# Fitting a helical minibinder to an ArsR-type domain

How can a small protein cover an oily patch while accommodating the charges around it? That was the problem posed by this site on an HTH arsR-type domain-containing protein from Planctomycetota. Its helices presented aromatic and aliphatic side chains, bordered by acidic, basic and hydroxyl groups.

Target sequence: MVDSVGLFRALADETRLRILHLLCRRELCVCQIVDVLGMGQSKVSRHLGHLRHAGLVRDRREGLWIYYSLAQPSGSLHQTLAEWLKHAADEIPWATADLEALEAVAECGALCPQHVPAKESARGEGASVAGP

Starting binder, 71 residues: DDEELIYLLEILQELLEIMAKMMAEFFKRRSKSDDDDDDDDDDDDDSAEFVLQLFYHLYMFIYKRIIKILA

Co-folded model of the target and the binder:
Amino acid sequence: MVDSVGLFRALADETRLRILHLLCRRELCVCQIVDVLGMGQSKVSRHLGHLRHAGLVRDRREGLWIYYSLAQPSGSLHQTLAEWLKHAADEIPWATADLEALEAVAECGALCPQHVPAKESARGEGASVAGP
Amino acid sequence: DDEELIYLLEILQELLEIMAKMMAEFFKRRSKSDDDDDDDDDDDDDSAEFVLQLFYHLYMFIYKRIIKILA
């Protein structure tokens, strides 16, 4: 865990701030973040590494996928940053557009296969089940 | 309450200390390096302007809460 200066320094980048703002809303995988931000995957992954090293995000593995979420706040400054991102970040020009893009990405359901169940695959004509 | 006010004042003090440290490091980098040693142009830019803007937003967020308690 880095000190408070290291925590703030990791935030002092527009791309990393945008990533954190999205993660305030929900847990995301790299491909979802890529789609929302419109950036290259290697750039997004590098910034996630910076954030993880600073203790601002955490990852978990589920099958072949890595999901990122906000780390538990490690002190009062970290808690205040999380609250600010959640409530006051609307004053920043990119914040509204990013949330609209996140909504669109979540509705697609095409980004991470684990959210597309296949058990409704046996739908024929006259049957109530949608097929694959 | 007095507990919430003390909490907010302690965060504000920590924020100001971080500000002071980062500005000192900014001036140290200017006097020490040629300022183009890495060329990570798509990476984080520790410009004083972005740092100050971030501090401003956080400072005001805390300050507004303090003012609400004192009102």

In the starting model, the binder's first helix lay along target S4, V5, F8, R9, S76 and L77. Its second helix reached from target A12 across F8 to T80, E83 and W84. A script chose the mutations, and each mutant was compared with the baseline, the best design up to that point. All structures and binding effects here were a prediction model's presumably reasonable guesses, and none was measured.

## 1. Position 47

The first mutation was S to E at position 47, in the second helix, where serine had no lasting contact with the target. It was predicted to leave the complex about as stable as before, and the baseline stood. The glutamate only grazed target A12. Binder V51 also reached target A12, and binder H57 reached target I92, without evident benefit.

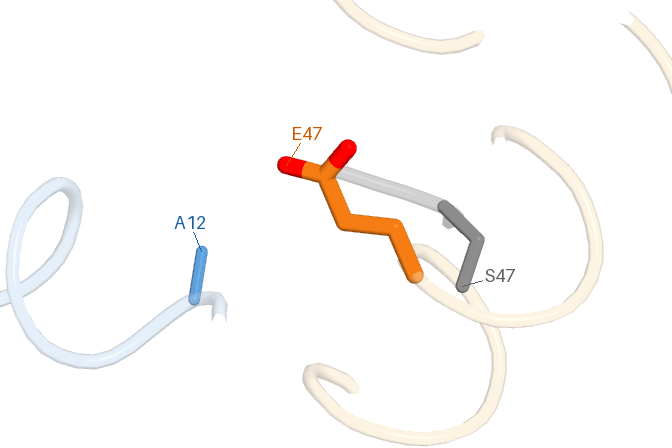
S to E at position 47 beside target A12, with the old side chain gray, the new one orange and target residues blue. Dashes in these pictures mark polar contacts in a single prediction; a bond that most other predictions lack is treated as absent in the text.

## 2. Positions 14 and 18

This mutant combined E to M at position 14 with I to T at position 18, both in the first helix. E14 had hydrogen-bonded to target S4 and rested against L77, while I18 had covered target S4, V5 and F8.

The pair was computed to be neutral and was not kept. M14 merely brushed target S76 and L77. T18 retained the isoleucine's partners and hydrogen-bonded to S4, perhaps replacing the bond lost with the glutamate.

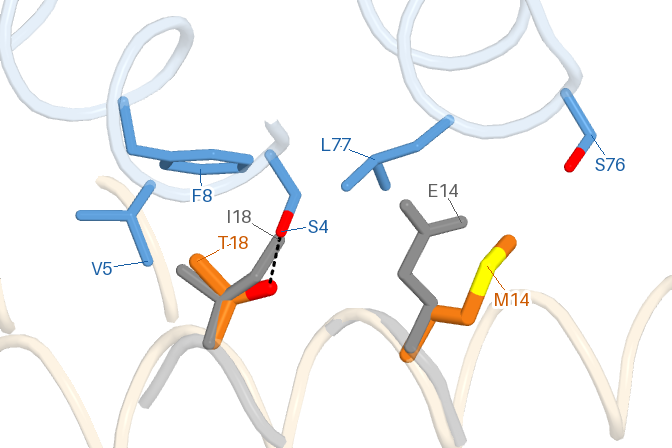
E to M at position 14 and I to T at position 18, with target S4, V5, F8, S76 and L77.

## 3. Positions 55 and 57

In the second helix, F to V at position 55 accompanied H to F at position 57. The old residues had lain against target F8 and W84, respectively.

Together they were predicted to destabilize the complex, and both were dropped. V55 still met F8, and F57 touched W84 and I92, but binder I18 lost target V5. Either reduced bulk at 55 or lost polarity at 57 could have been responsible.

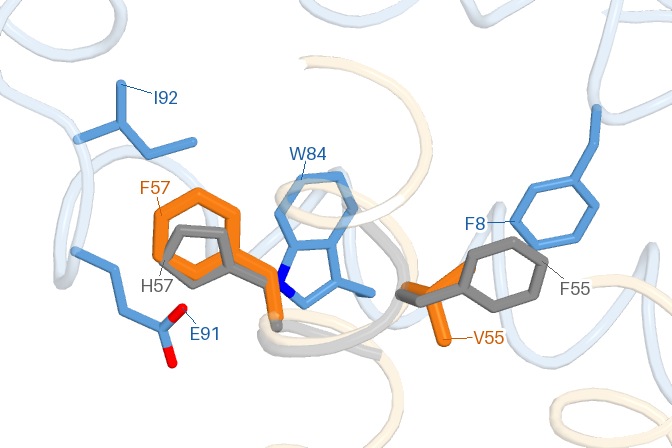
F to V at position 55 and H to F at position 57, with target F8, W84, E91 and I92.

## 4. Position 64

Late in the second helix, K to R at position 64 replaced a lysine that had skimmed target E91. Computed stability hardly moved, so the baseline remained. Arginine did form a salt bridge with E91, but exposed ion pairs often yield little because water already solvates both charges well.

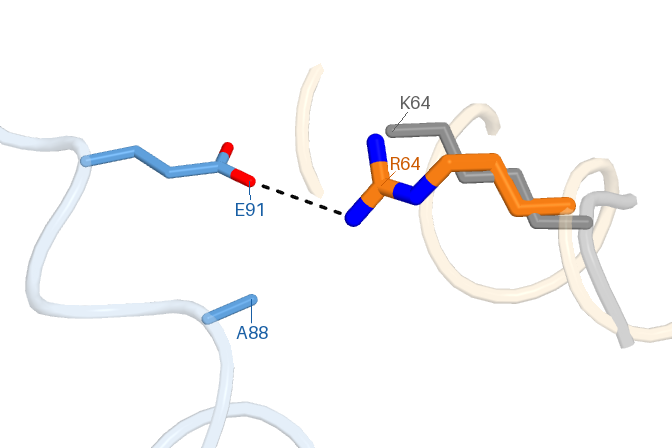
K to R at position 64, near target A88 and E91.

## 5. Positions 25 and 58

Next came E to W at position 25 and L to V at position 58. E25, in the first helix, had formed a salt bridge with target R9. L58, in the second, had nestled among target F8, L81 and W84.

The mutant was predicted to be about as stable as the baseline and was set aside. W25 leaned against R9, while the shorter V58 kept L81 and W84 but lost F8. An aromatic ring against arginine may have offset the losses.

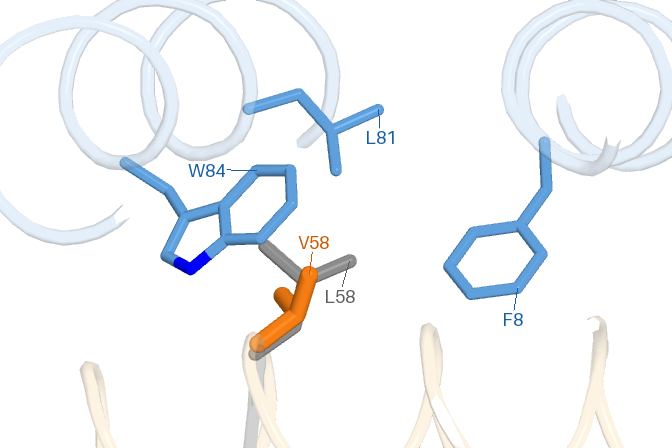
L to V at position 58, among target F8, L81 and W84.

## 6. Positions 25 and 44

Here E to D at position 25 was paired with D to A at position 44. E25 had bridged to target R9, and D44, early in the second helix, had lightly touched target A12 and D13.

The computed effect was negligible, leaving the baseline in place. D25 preserved the bridge despite its shorter reach, and A44 still grazed D13, so little had changed at the interface.

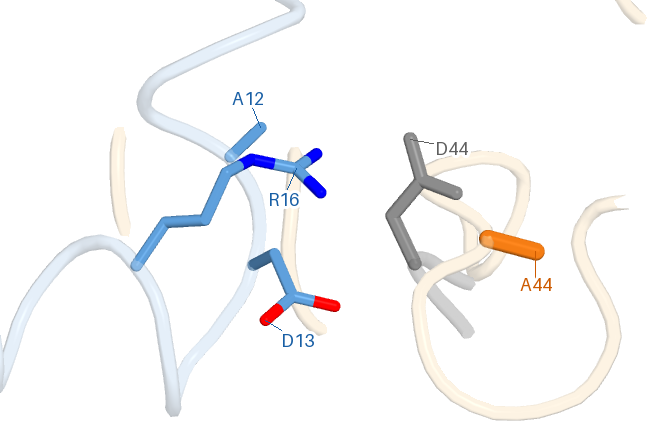
D to A at position 44, near target A12, D13 and R16.

## 7. Positions 50 and 64

This mutant joined F to I at position 50 with K to R at position 64, toward opposite ends of the second helix. F50 had covered target A12, D13 and E14, while K64 had skimmed target E91.

The combination was predicted to stabilize the complex and became the baseline. I50 kept the phenylalanine's partners, and R64 bridged to E91. Binder V51, L54 and H57 gained contacts with target A12, L17 and I92, respectively. Since R64 alone had been neutral, the smaller residue at 50 probably helped the helix settle, though the two mutations may have cooperated.

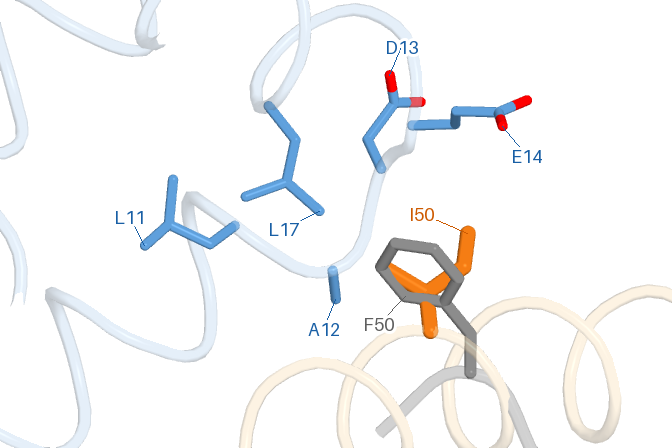
F to I at position 50, with target L11, A12, D13, E14 and L17.

## 8. Positions 57, 61 and 65

The second helix received H to N at position 57, F to L at position 61 and R to Y at position 65. H57 had touched target W84 and I92 and hydrogen-bonded to E91. F61 had spanned target T80, E83, W84 and H87, and R65 had bridged to E83.

The set was computed to be strongly unfavorable and was discarded. The binder could no longer be placed reliably. Removing the rings beside W84 along with a salt bridge plausibly undermined this end of the interface, but no single mutation could be blamed.

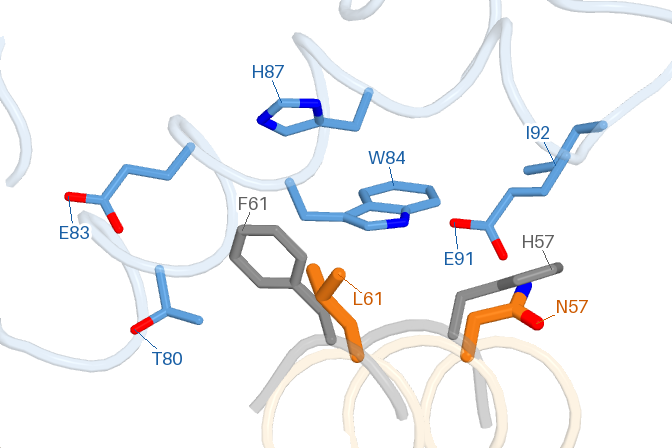
H to N at position 57 and F to L at position 61, overlaid on the baseline pose with target T80, E83, W84, H87, E91 and I92.

## 9. Positions 47, 50 and 61

The same helix next took S to T at position 47, I to L at position 50 and F to D at position 61. S47 had grazed target A12, I50 had covered target A12 through E14, and F61 had spanned target T80, E83, W84 and H87.

Severe destabilization was predicted, and the baseline held. No trustworthy binding arrangement emerged. D61 was the likeliest cause, since it exchanged an aromatic ring for a negative charge beside target E83, but it was never tested alone.

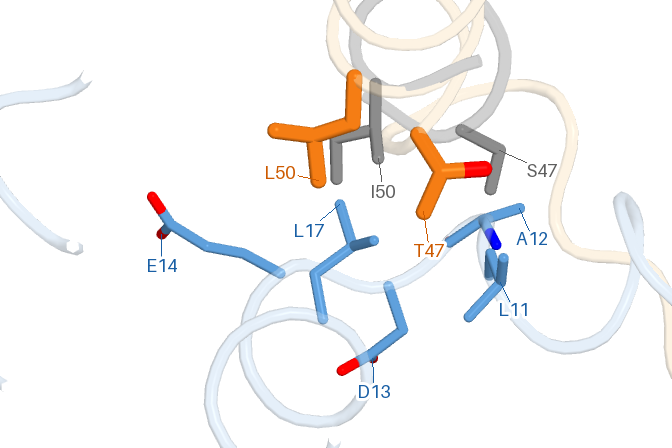
S to T at position 47 and I to L at position 50, overlaid on the baseline pose with target L11, A12, D13, E14 and L17.

## 10. Position 58

The mutation L to Y at position 58 replaced the leucine tucked among target F8, L81 and W84. This was predicted to destabilize the complex greatly and was rejected. The binder's placement became uncertain. A pocket that had accepted leucine and valine probably lacked room for tyrosine's ring or a partner for its hydroxyl.

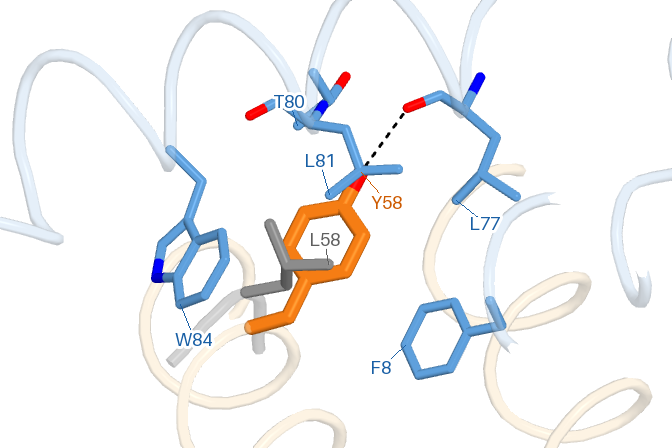
L to Y at position 58, with target F8, L77, T80, L81 and W84.

## 11. Position 18

I to T at position 18 returned, this time alone. In the current baseline, the isoleucine had contacted target S4, V5, F8 and L77.

The mutation was computed to be favorable and was carried forward. T18 kept S4, V5 and F8 but gave up L77, and binder E14 settled against S4. A smaller, partly polar side chain may have suited this edge of the hydrophobic patch. Mutant 2 had perhaps masked that benefit by removing E14, although its baseline also differed.

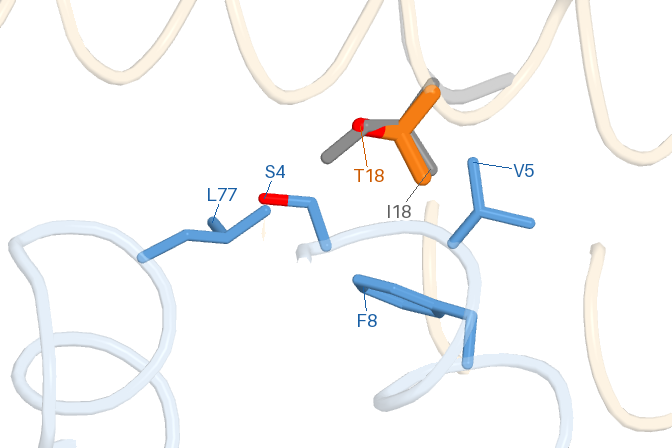
I to T at position 18, with target S4, V5, F8 and L77.

## 12. Position 50

I to Q at position 50 put an amide where isoleucine had covered target A12, D13 and E14. The prediction was a less stable complex, so isoleucine stayed.

Q50 reached only A12. Hydrogen bonds disappeared from binder E14 to target S4, S47 to the target A12 backbone, and H57 to target E91. Binder T18 gained a bond to S4 and I11 met target T80, evidently without compensating. Nonpolar bulk at 50 seemed to help seat the whole binder.

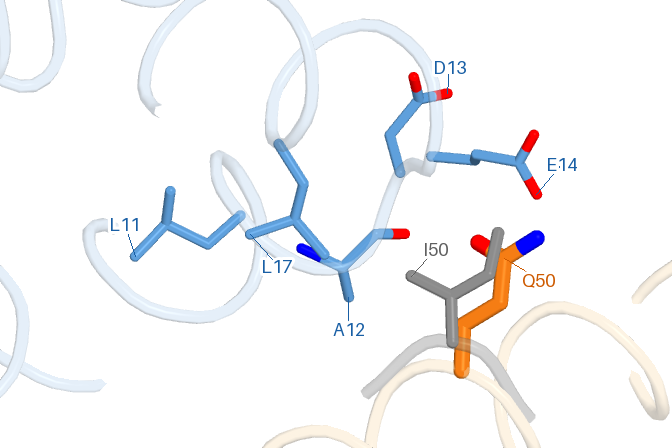
I to Q at position 50, with target L11, A12, D13, E14 and L17.

## 13. Positions 25 and 58

E to S at position 25 came with L to I at position 58. E25 had paired with target R9, and L58 had touched target F8, T80, L81 and W84.

This pair was computed to be unfavorable and was not retained. S25 made no sustained contact, and I58 kept only L81 and W84. Binder E14 also drew back from target S4, and H57 lost its bond to target E91. Mutant 5 had tolerated similar losses, perhaps because tryptophan still covered R9, though the baselines differed.

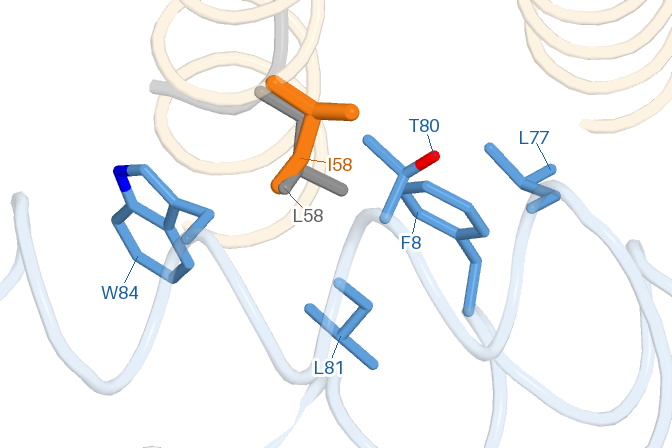
L to I at position 58, with target F8, L77, T80, L81 and W84.

## 14. Position 55

F to N at position 55 removed a ring that had rested against target F8. Predicted stability was essentially unchanged, and the baseline stood. N55 only brushed F8, suggesting that the aromatic contact was dispensable, perhaps because other binder residues already surrounded F8.

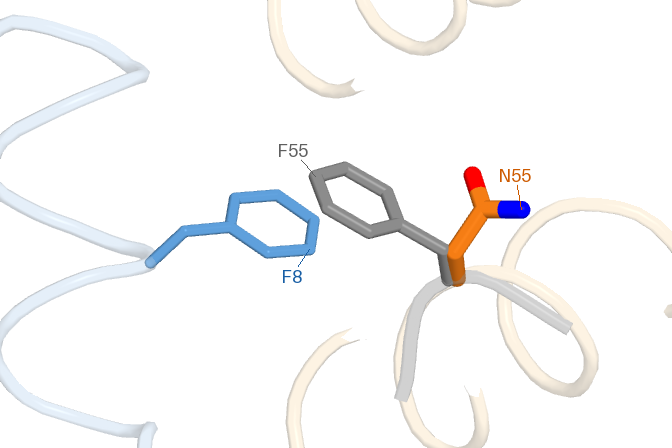
F to N at position 55, beside target F8.

## 15. Positions 11, 49 and 55

This mutant combined I to V at position 11, E to R at position 49 and F to M at position 55. I11, in the first helix, had touched target S76. In the second, E49 had lacked a regular target partner, and F55 had met target F8.

These mutations were predicted to stabilize the complex, and all entered the baseline. V11 lightly touched target S76, L77 and T80, R49 still had no partner, and M55 stayed against F8, which binder V51 now reached too. Closer packing around F8 may have helped, but the contacts did not reveal which mutation mattered.

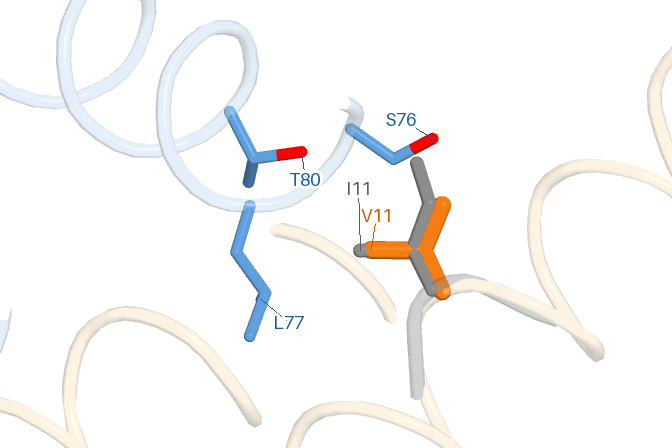
I to V at position 11, with target S76, L77 and T80.

## 16. Positions 21 and 47

K to Q at position 21 accompanied S to E at position 47. K21, in the first helix, had lain against target V5, and S47 had hydrogen-bonded to the backbone of target A12.

No appreciable change in stability was computed, and neither mutation was kept. Q21 still met V5, while E47 rested against A12 without the hydrogen bond. Both positions appeared tolerant.

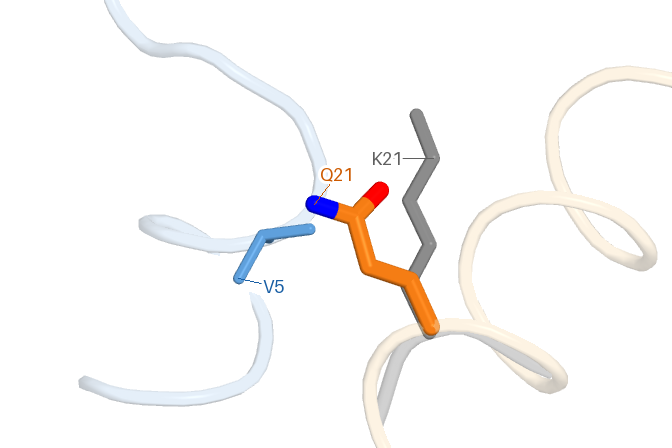
K to Q at position 21, beside target V5.

## What the predictions favored

Mutant 15 was the best design overall, with a confidently modelled interface and far better predicted binding than the start. It carried V11, T18, R49, I50, M55 and R64.

Final sequence: DDEELIYLLEVLQELLETMAKMMAEFFKRRSKSDDDDDDDDDDDDDSARIVLQLMYHLYMFIYRRIIKILA

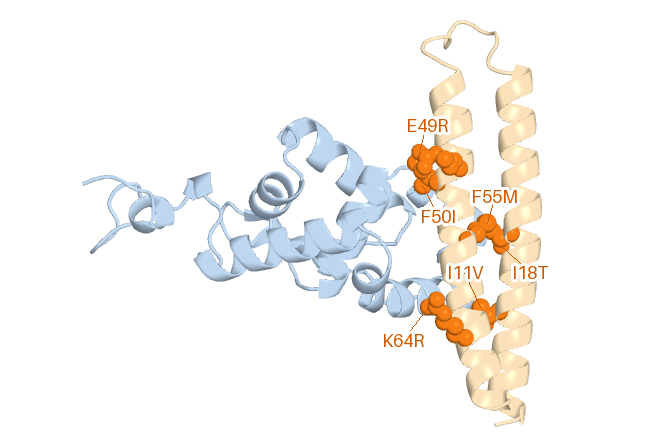
The final complex, with the target pale blue, the binder pale orange and side chains that differ from the start as orange spheres.

The predictions favored a close-fitting hydrophobic center. Binder L15, M22, V51, L54, M55 and L58 surrounded target F8, while H57, L58 and F61 met target W84. Leucine suited position 58, and every mutant lacking F61 fared much worse, though always alongside other mutations. Compact, nonpolar isoleucine was favored at 50, against target A12 and D13, and threonine at 18, beside target S4 and V5. Position 55 did not need a ring.

At the rim, the favored design paired binder E14 with target S4, E25 with target R9, H57 and R64 with target E91, and R65 with target E83, although adding a salt bridge alone brought no predicted gain. The predictions argued against tyrosine at 58 and glutamine at 50 and, less directly, against an acid at 61 or giving up contact with target R9 while loosening the packing at 58.